# Side-chain changes in a minibinder for a DUF488 domain-containing protein

The starting design was a helical minibinder of 92 residues, set against a loop-rich surface of a DUF488 domain-containing protein. All structures and effects on binding described here were predicted by computer, so they are plausible estimates and not measurements.

Target sequence: MDIRLKRAYDHAARSDGPRILVDRIWPRGVAKEDADIAHWLKGLAPSSELRKWFGHDPDRWPGFRDRYFKELKSDGAAEDLDLFRQILKEHKRVTLVFAAKDTDHNNAVALRDFALSDQL

Starting binder: SARENFLKAAARFDIINENPTEENSKKYGEAALSFAKSVLSVFAEAENPAEALKAAGFTQEDLDKLYDILEMFYEFGDLDEEDEKKIRRILR

Predicted structure:
């Protein structure tokens, strides 16, 4: 399974496969007709509480991943996680789209890790 | 008031988020940004920003939405690292 990551502000490409937005809020300045988002899975976005706790602090990244994995396993994420599993079964490649500036420590990175682990 | 301006900005933001056409994003984005900067300028310098926001009538739901909007502007690049420190100070 090929799971790619791309910022919402980078151009969409046919090589992206289905593009899945995994943020709760639509990225500013990106028109829907330009974004080519196949699925907007808001239920997979981390809670405001977790995002505030993380605060873009790299030292908190392991804690963010652990807490986010727990959120993904919760009832609140279940419907969108089932849709995500189905999309991954139907396609050889997908691209997770995210707005975060830190391309190494964000929810899309953590979701890919979750999907490639035994936990999906 | 700051809360009244927030509610206006939040309502316009919801219009964008429900139908993020280029026209909607352009039309309402500038108002939301002006509001975000106003909140940062007023509350970041308060001795206790959390109490100031509650005294101004912000509920926890309002604060969660405010945080999401401000962080979106930060991620886009409309707000800088100094603004991010202010966001963390007022909404921690």
């Amino acid at each position: 399974m090929d799971i790619r990551l791309k910022r919402a502000y980078d151009h969409a490409a046919r090589s992206d496969g289905p593009r899945i937005l995994v943020d709760r809020i639509w990225p500013r300045g990106v028109a829907k007709e330009d974004a080519d988002i196949a699925h907007w899975l808001k239920g997979l976005a981390p809670s405001s509480e977790l995002r505030k706790w993380f605060g873009h602090d790299p030292d908190r990244w392991p804690g963010f991943r652990d807490r986010y994995f727990k959120e993904l396993k919760s009832d609140g994420a279940a419907e969108d996680l089932d849709l995500f599993r189905q999309i991954l079964k139907e396609h050889k490649r997908v691209t997770l789209v995210f707005a975060a500036k830190d391309t190494d420590h964000n929810n899309a990175v953590a979701l890919r890790d979750f999907a490639l682990s035994d936990q999906l | 008031s700051a809360r009244e301006n927030f509610l206006k900005a939040a309502a316009r933001f919801d219009i964008i988020n429900e139908n993020p056409t280029e026209e909607n994003s352009k039309k309402y984005g500038e108002a939301a940004l002006s509001f975000a900067k106003s909140v940062l300028s007023v509350f970041a310098e308060a001795e206790n920003p959390a109490e100031a926001l509650k005294a101004a009538g912000f509920t926890q739901e309002d604060l969660d939405k405010l945080y999401d909007i401000l962080e979106m502007f930060y991620e886009f690049g409309d707000l800088d690292e100094e603004d991010e420190k202010k966001i963390r100070r007022i909404l921690r």

Binder helix 4 supplied most of the interface. Its Asp64 and Asp68 formed salt bridges with target Lys52, Arg24 and Arg51, while its Met72, Phe73 and Phe76 gathered around target Arg28. Binder Phe13, Asn17 and Pro20 met the target stretch from Ile25 to Lys32. Each round mutated the best design so far, called the parent, and was compared with it.

## Round 1: Y67N, Y74Q and D78I

Together, Y67N, Y74Q and D78I ranked worse. In the parent, the two tyrosines lay against target Arg51, Lys52, His56 and Lys101, and the aspartate paired with target Arg28. The variant could not be placed reliably, leaving its contacts unknown.

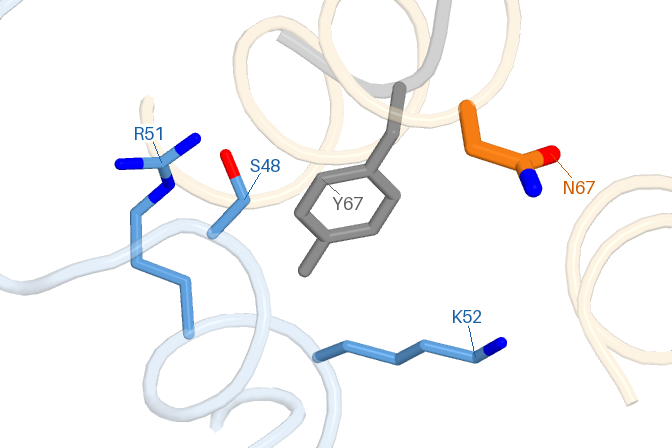
Y67N near target Ser48, Arg51 and Lys52, with the old side chain gray, the new one orange and target residues blue. Dashes in these pictures mark polar contacts in a single prediction; only those that persist from model to model count as bonds in the text.

## Round 2: D64Q, M72E and F76I

The combination of D64Q, M72E and F76I came out behind in the prediction. It removed the charge that paired with target Lys52, put a carboxylate where methionine had met target Ile25, and took a ring away from target Tyr9. No dependable pose emerged to show which mattered.

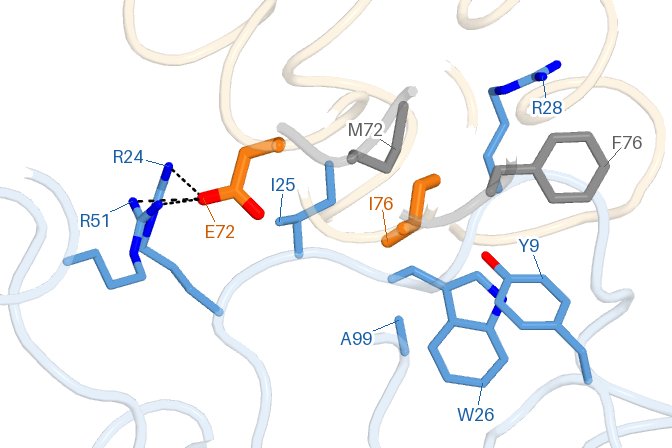
F76I and M72E, with target residues including Tyr9, Ile25 and Arg28.

## Round 3: E75D

E75D was predicted to be harmless but was not kept. The shorter acid retained a backbone hydrogen bond with target Arg7 and contact with target Ala99. It lost target Ala100 and a hydrogen bond to the target's Lys101 backbone, suggesting that these contributed little.

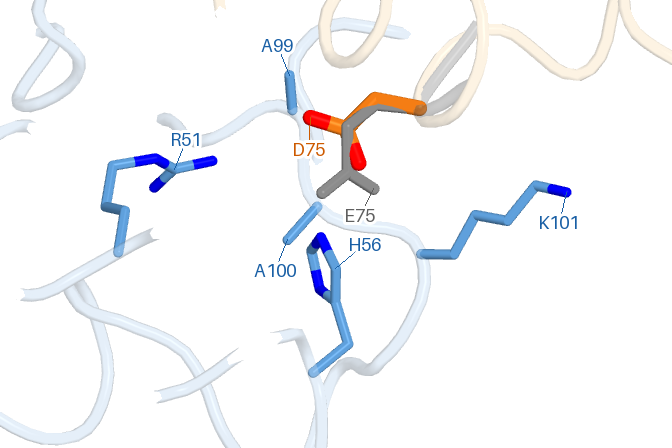
E75D beside target Ala99, Ala100 and Lys101.

## Round 4: N17Q

With N17Q, the modelled interface improved. Glutamine preserved asparagine's hydrogen bond to the backbone of target Trp26 and also rested against target Ile25 and Trp26. Its extra methylene probably allowed packing without sacrificing the amide's bond. Although binder Asp68 lost a hydrogen bond to target Ser48, this variant became the parent.

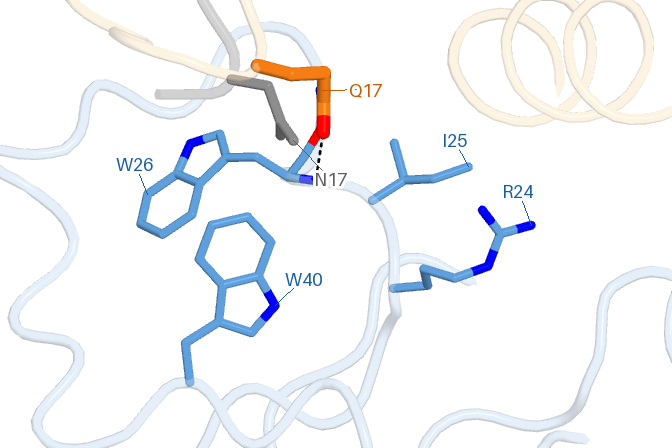
N17Q beside target Ile25 and Trp26.

## Round 5: F76A

F76A ranked far better and was carried forward. Alanine still touched target Tyr9 and Arg28, as phenylalanine had. Elsewhere, binder Ser25 gained hydrogen bonds to that arginine, while binder Asp78 stopped packing against it. The ring may have crowded the target loop, so that a smaller side chain let neighbouring groups settle.

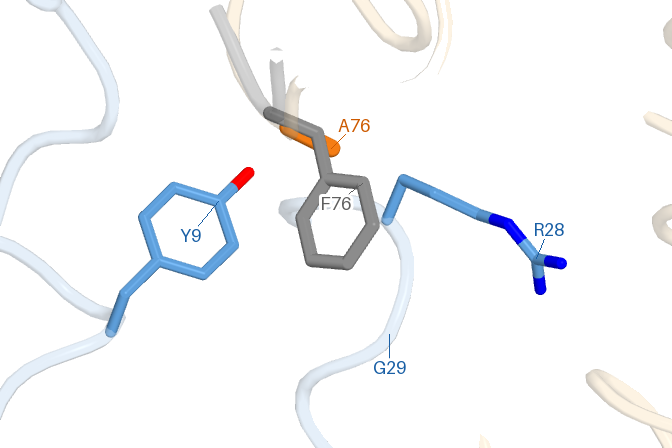
F76A with target Tyr9, Arg28 and Gly29.

## Round 6: Q17V

Q17V was predicted to impair binding severely. Valine, short and without an amide, lost the hydrogen bond to target Trp26 and only grazed target Arg24 and Ile25. Binder Phe13 and Pro20 also let go of target Ile25 and Lys32, respectively, suggesting that glutamine steadied this whole edge.

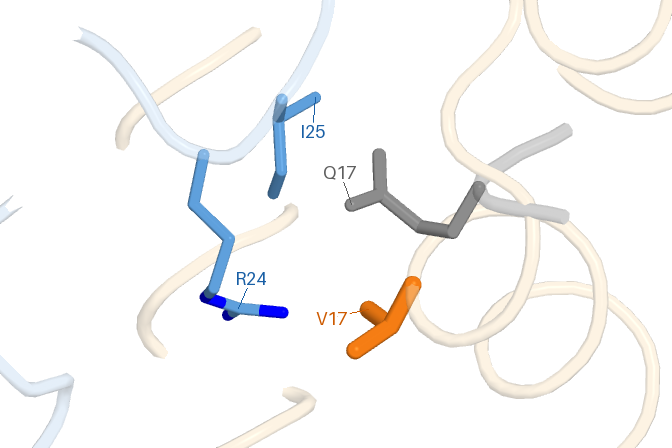
Q17V near target Arg24 and Ile25, with the old binder laid onto the new pose.

## Round 7: Y67L

The modelled interface deteriorated with Y67L. Leucine met target Lys52 just as tyrosine had, but binder Glu71, Tyr74 and Ala76 lost contacts with target His56, Lys101 and Tyr9, respectively. Despite some new contacts elsewhere, helix 4 may have sat less well without the tyrosine.

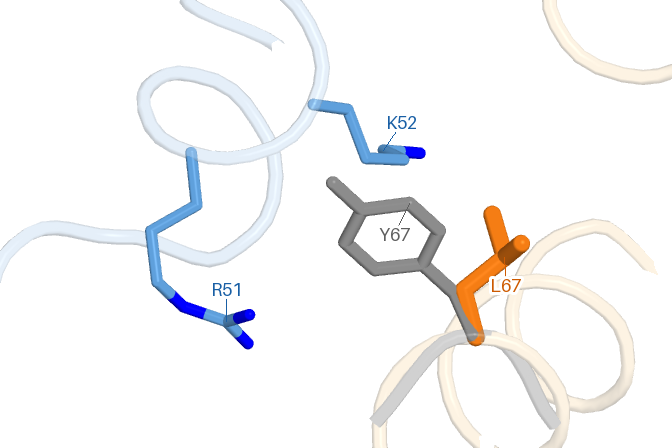
Y67L beside target Arg51 and Lys52.

## Round 8: D68E, F73W and Y74D

The variant carrying D68E, F73W and Y74D came out far behind in the prediction. Binder Glu68 kept the salt bridges to target Arg24 and Arg51, and binder Trp73 stayed against target Arg28. Binder Asp74 retained a backbone hydrogen bond but lost the ring's packing against target His56 and Lys101, while binder Ser25 lost its bonds to target Arg28. No single mutation could be blamed.

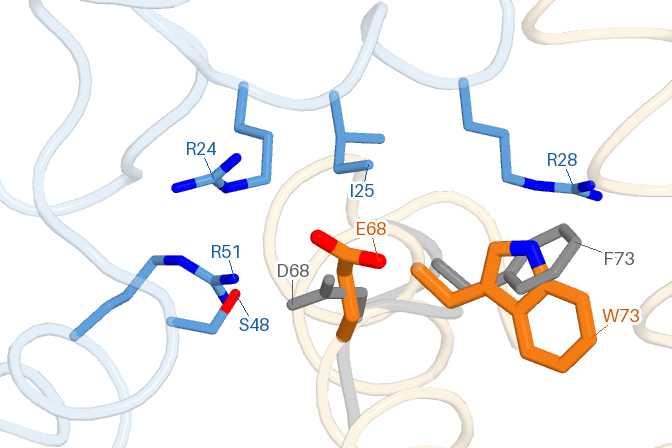
D68E and F73W with target Arg24, Ile25, Arg28 and Arg51.

## Round 9: S25L, E75Y and I90F

S25L, E75Y and I90F were jointly predicted to be harmful. Binder Leu25 exchanged serine's hydrogen bonds to target Arg28 for packing along target Gly29 to Ala31. Binder Tyr75 added a hydrogen bond to target His56, and position 90 stayed clear of the target. These contacts did not readily explain the decline.

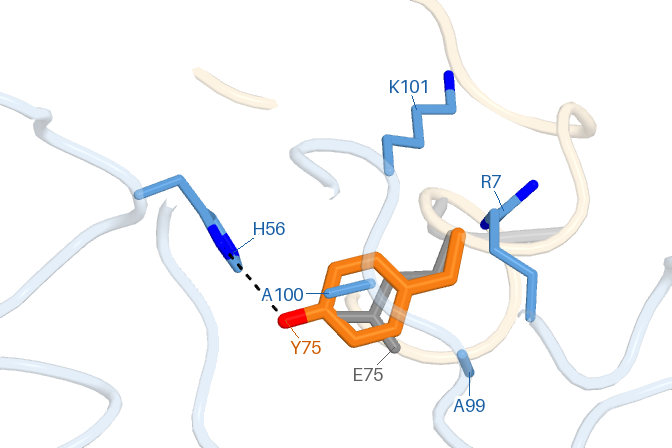
E75Y among target Arg7, His56, Ala99 and Ala100.

## Round 10: S25P, Y67A and D68T

With S25P, Y67A and D68T, the design ranked far worse. Proline gave up the hydrogen bonds to target Arg28, alanine no longer reached target Lys52, and threonine lost the salt bridges to target Arg24 and Arg51. Binder Glu71 and Glu75 paired with target Arg51 instead, apparently without making up the combined loss.

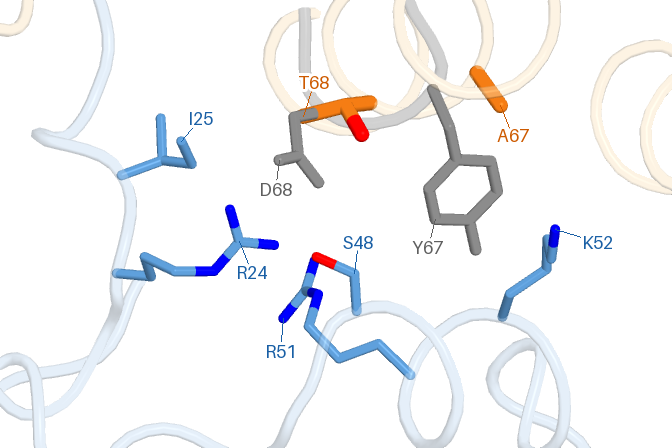
D68T and Y67A with target Arg24, Arg51 and Lys52.

## Round 11: D64S

D64S was predicted to impair binding. Aspartate had formed a salt bridge with target Lys52, whereas neutral serine found no lasting partner. The charge pair probably mattered, although binder Ser25 also lost its hydrogen bonds to target Arg28.

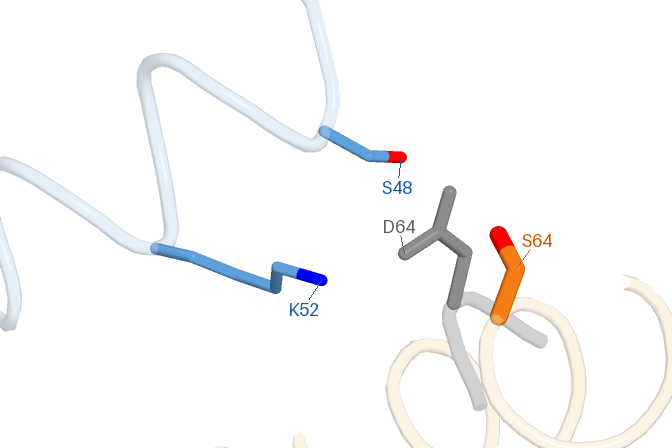
D64S near target Ser48 and Lys52.

## Round 12: G77S

On introducing G77S, the modelled interface deteriorated sharply. Both residues only brushed target Lys101, so direct contact explained little, though the bonds between binder Ser25 and target Arg28 disappeared. Serine may have disturbed the loop following helix 4.

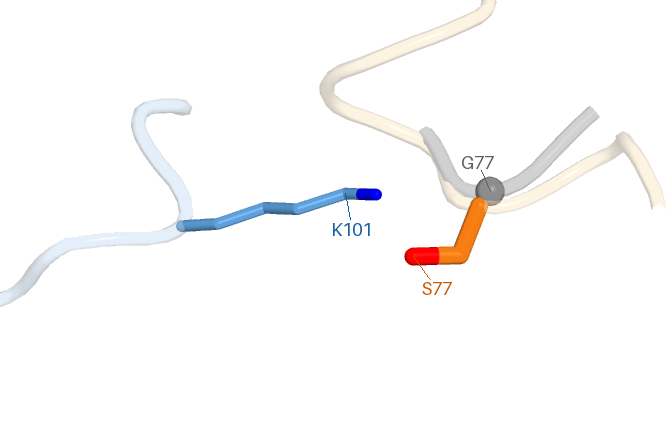
G77S near target Lys101.

## Round 13: R88D

R88D ranked about the same, and the parent was retained. Arginine had rested on target Gly55, while aspartate made no persistent contact. Binder Glu71 gained a salt bridge with target Arg51, perhaps offsetting this and other losses.

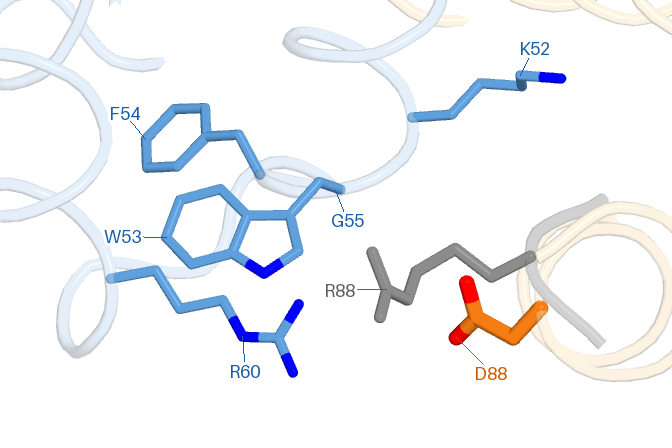
R88D with target Phe54, Gly55 and Arg60.

## Round 14: Q17Y, A76K and R88N

Combining Q17Y, A76K and R88N was predicted to be very harmful. The binder shifted: its Tyr17 lost target Ile25 and Trp26, its Lys76 left target Tyr9 and Arg28, and its Asn88 moved from target Gly55 to the backbone of target Arg24 and Trp26. A lysine might have been repelled by target Arg28, but the rearrangement obscured individual effects.

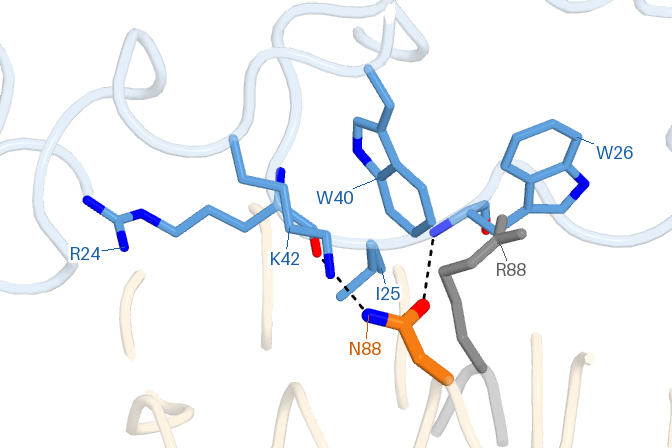
R88N near target Arg24, Trp26 and Trp40, with the old binder laid onto the new pose.

## Round 15: M72A

M72A came out far behind in the prediction. Methionine had nestled against target Ile25 and Arg28, which alanine scarcely reached. A long, flexible, nonpolar side chain probably filled the space between the isoleucine and the arginine's aliphatic stem.

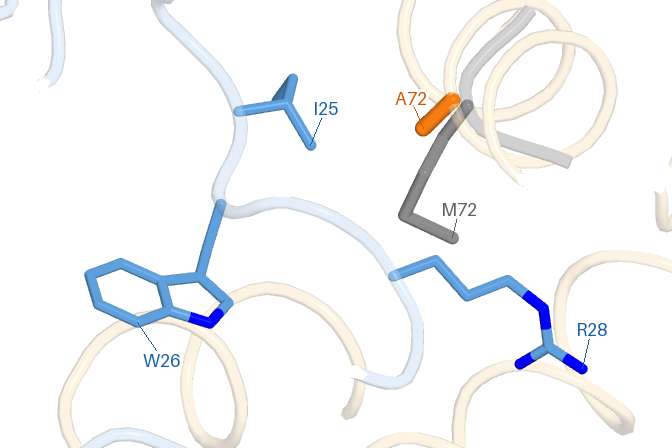
M72A beside target Ile25, Trp26 and Arg28.

## Round 16: S25F, E84L and L91F

The set S25F, E84L and L91F came out ahead in the prediction and became the parent. Binder Phe25 replaced serine's hydrogen bonds with packing along target Arg28 to Ala31. Binder Leu84 kept contact with target His56 without glutamate's hydrogen bond, and binder Phe91 lay against target Lys52, which leucine had only skimmed. Binder Tyr67 and Glu71 also engaged target Arg51. Broader nonpolar contact plausibly helped, but the credit belonged to the set.

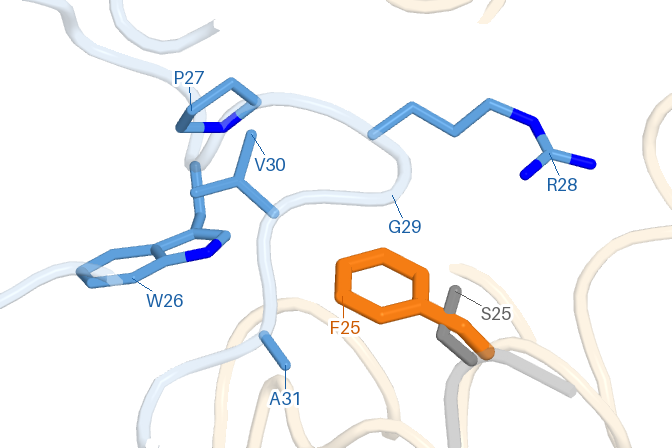
S25F along target Arg28, Gly29, Val30 and Ala31.

## Round 17: Q17L, E81D and R88Y

Q17L, E81D and R88Y together ranked far worse. Leucine touched target Ile25 but lacked the amide that had bonded to target Trp26, recalling round 6. Binder Asp81 lost a marginal contact with target Lys101, and binder Tyr88 held target Gly55 but not His56 or Asp57. The missing amide was a likely contributor, though it was not tested separately here.

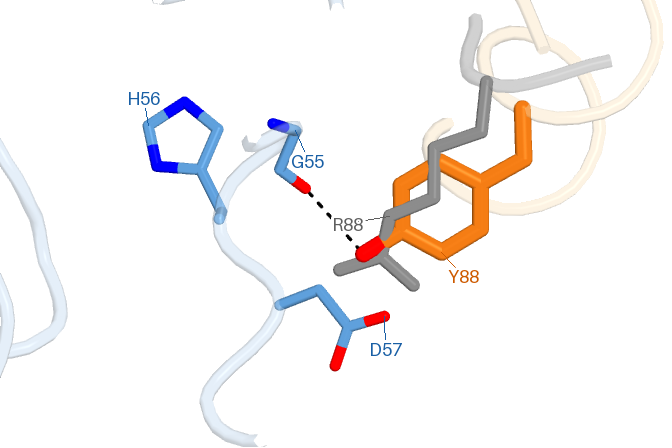
R88Y beside target Gly55, His56 and Asp57.

## Round 18: F25S, E75D and G77D

F25S, E75D and G77D left predicted binding about unchanged and were not adopted. Binder Ser25 traded ring packing for hydrogen bonds with target Arg28 and Gly29. Binder Asp75 lost target His56 and Ala100 but escaped the like charge of target Asp23. Binder Asp77 formed a salt bridge with target Lys101, which glycine had hardly reached. Glycine was therefore replaceable in this combination, possibly because gains balanced losses.

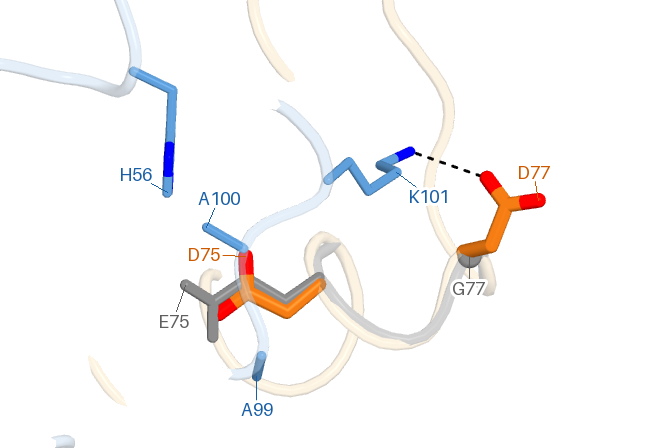
E75D and G77D with target His56, Ala99, Ala100 and Lys101.

## The design with N17Q, S25F, F76A, E84L and L91F

The best design was the variant from round 16, which ranked far better than the start and had a confidently predicted interface.

Final binder: SARENFLKAAARFDIIQENPTEENFKKYGEAALSFAKSVLSVFAEAENPAEALKAAGFTQEDLDKLYDILEMFYEAGDLDEEDLKKIRRIFR

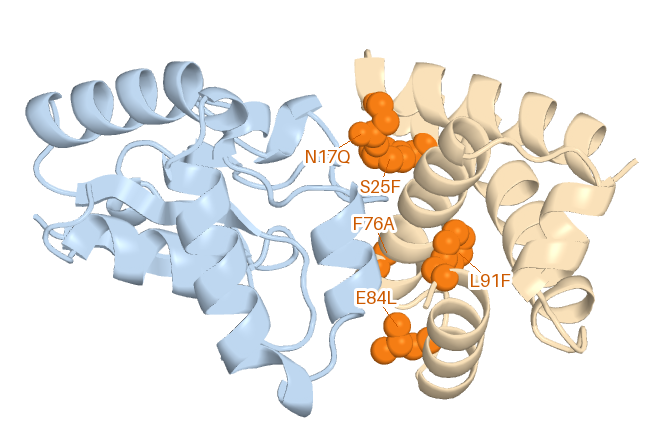
The whole final complex, with the target pale blue, the binder pale orange and side chains that differ from the start as orange spheres.

## What this target wanted from a binder

The predictions favored a close fit around the target loop from Ile25 to Ala31. On the binder, this meant glutamine at 17 to combine packing with a hydrogen bond to the target backbone, a long nonpolar methionine at 72, and a small alanine at 76. Binder position 25 could serve the loop through either serine's hydrogen bonds or phenylalanine's ring.

Facing target Arg24, Arg51 and Lys52, the predictions favored an acid at binder position 64 and tyrosine at 67. Support for binder Asp68, Tyr74, Leu84 and Phe91 was less direct, coming only from combined mutations. Binder positions 75 and 88 each tolerated aspartate.

The predictions argued against removing the binder's amide at 17, trimming 67 or 72, placing bulk at 76, introducing serine at 77, or neutralizing the acids that faced the target's basic side chains.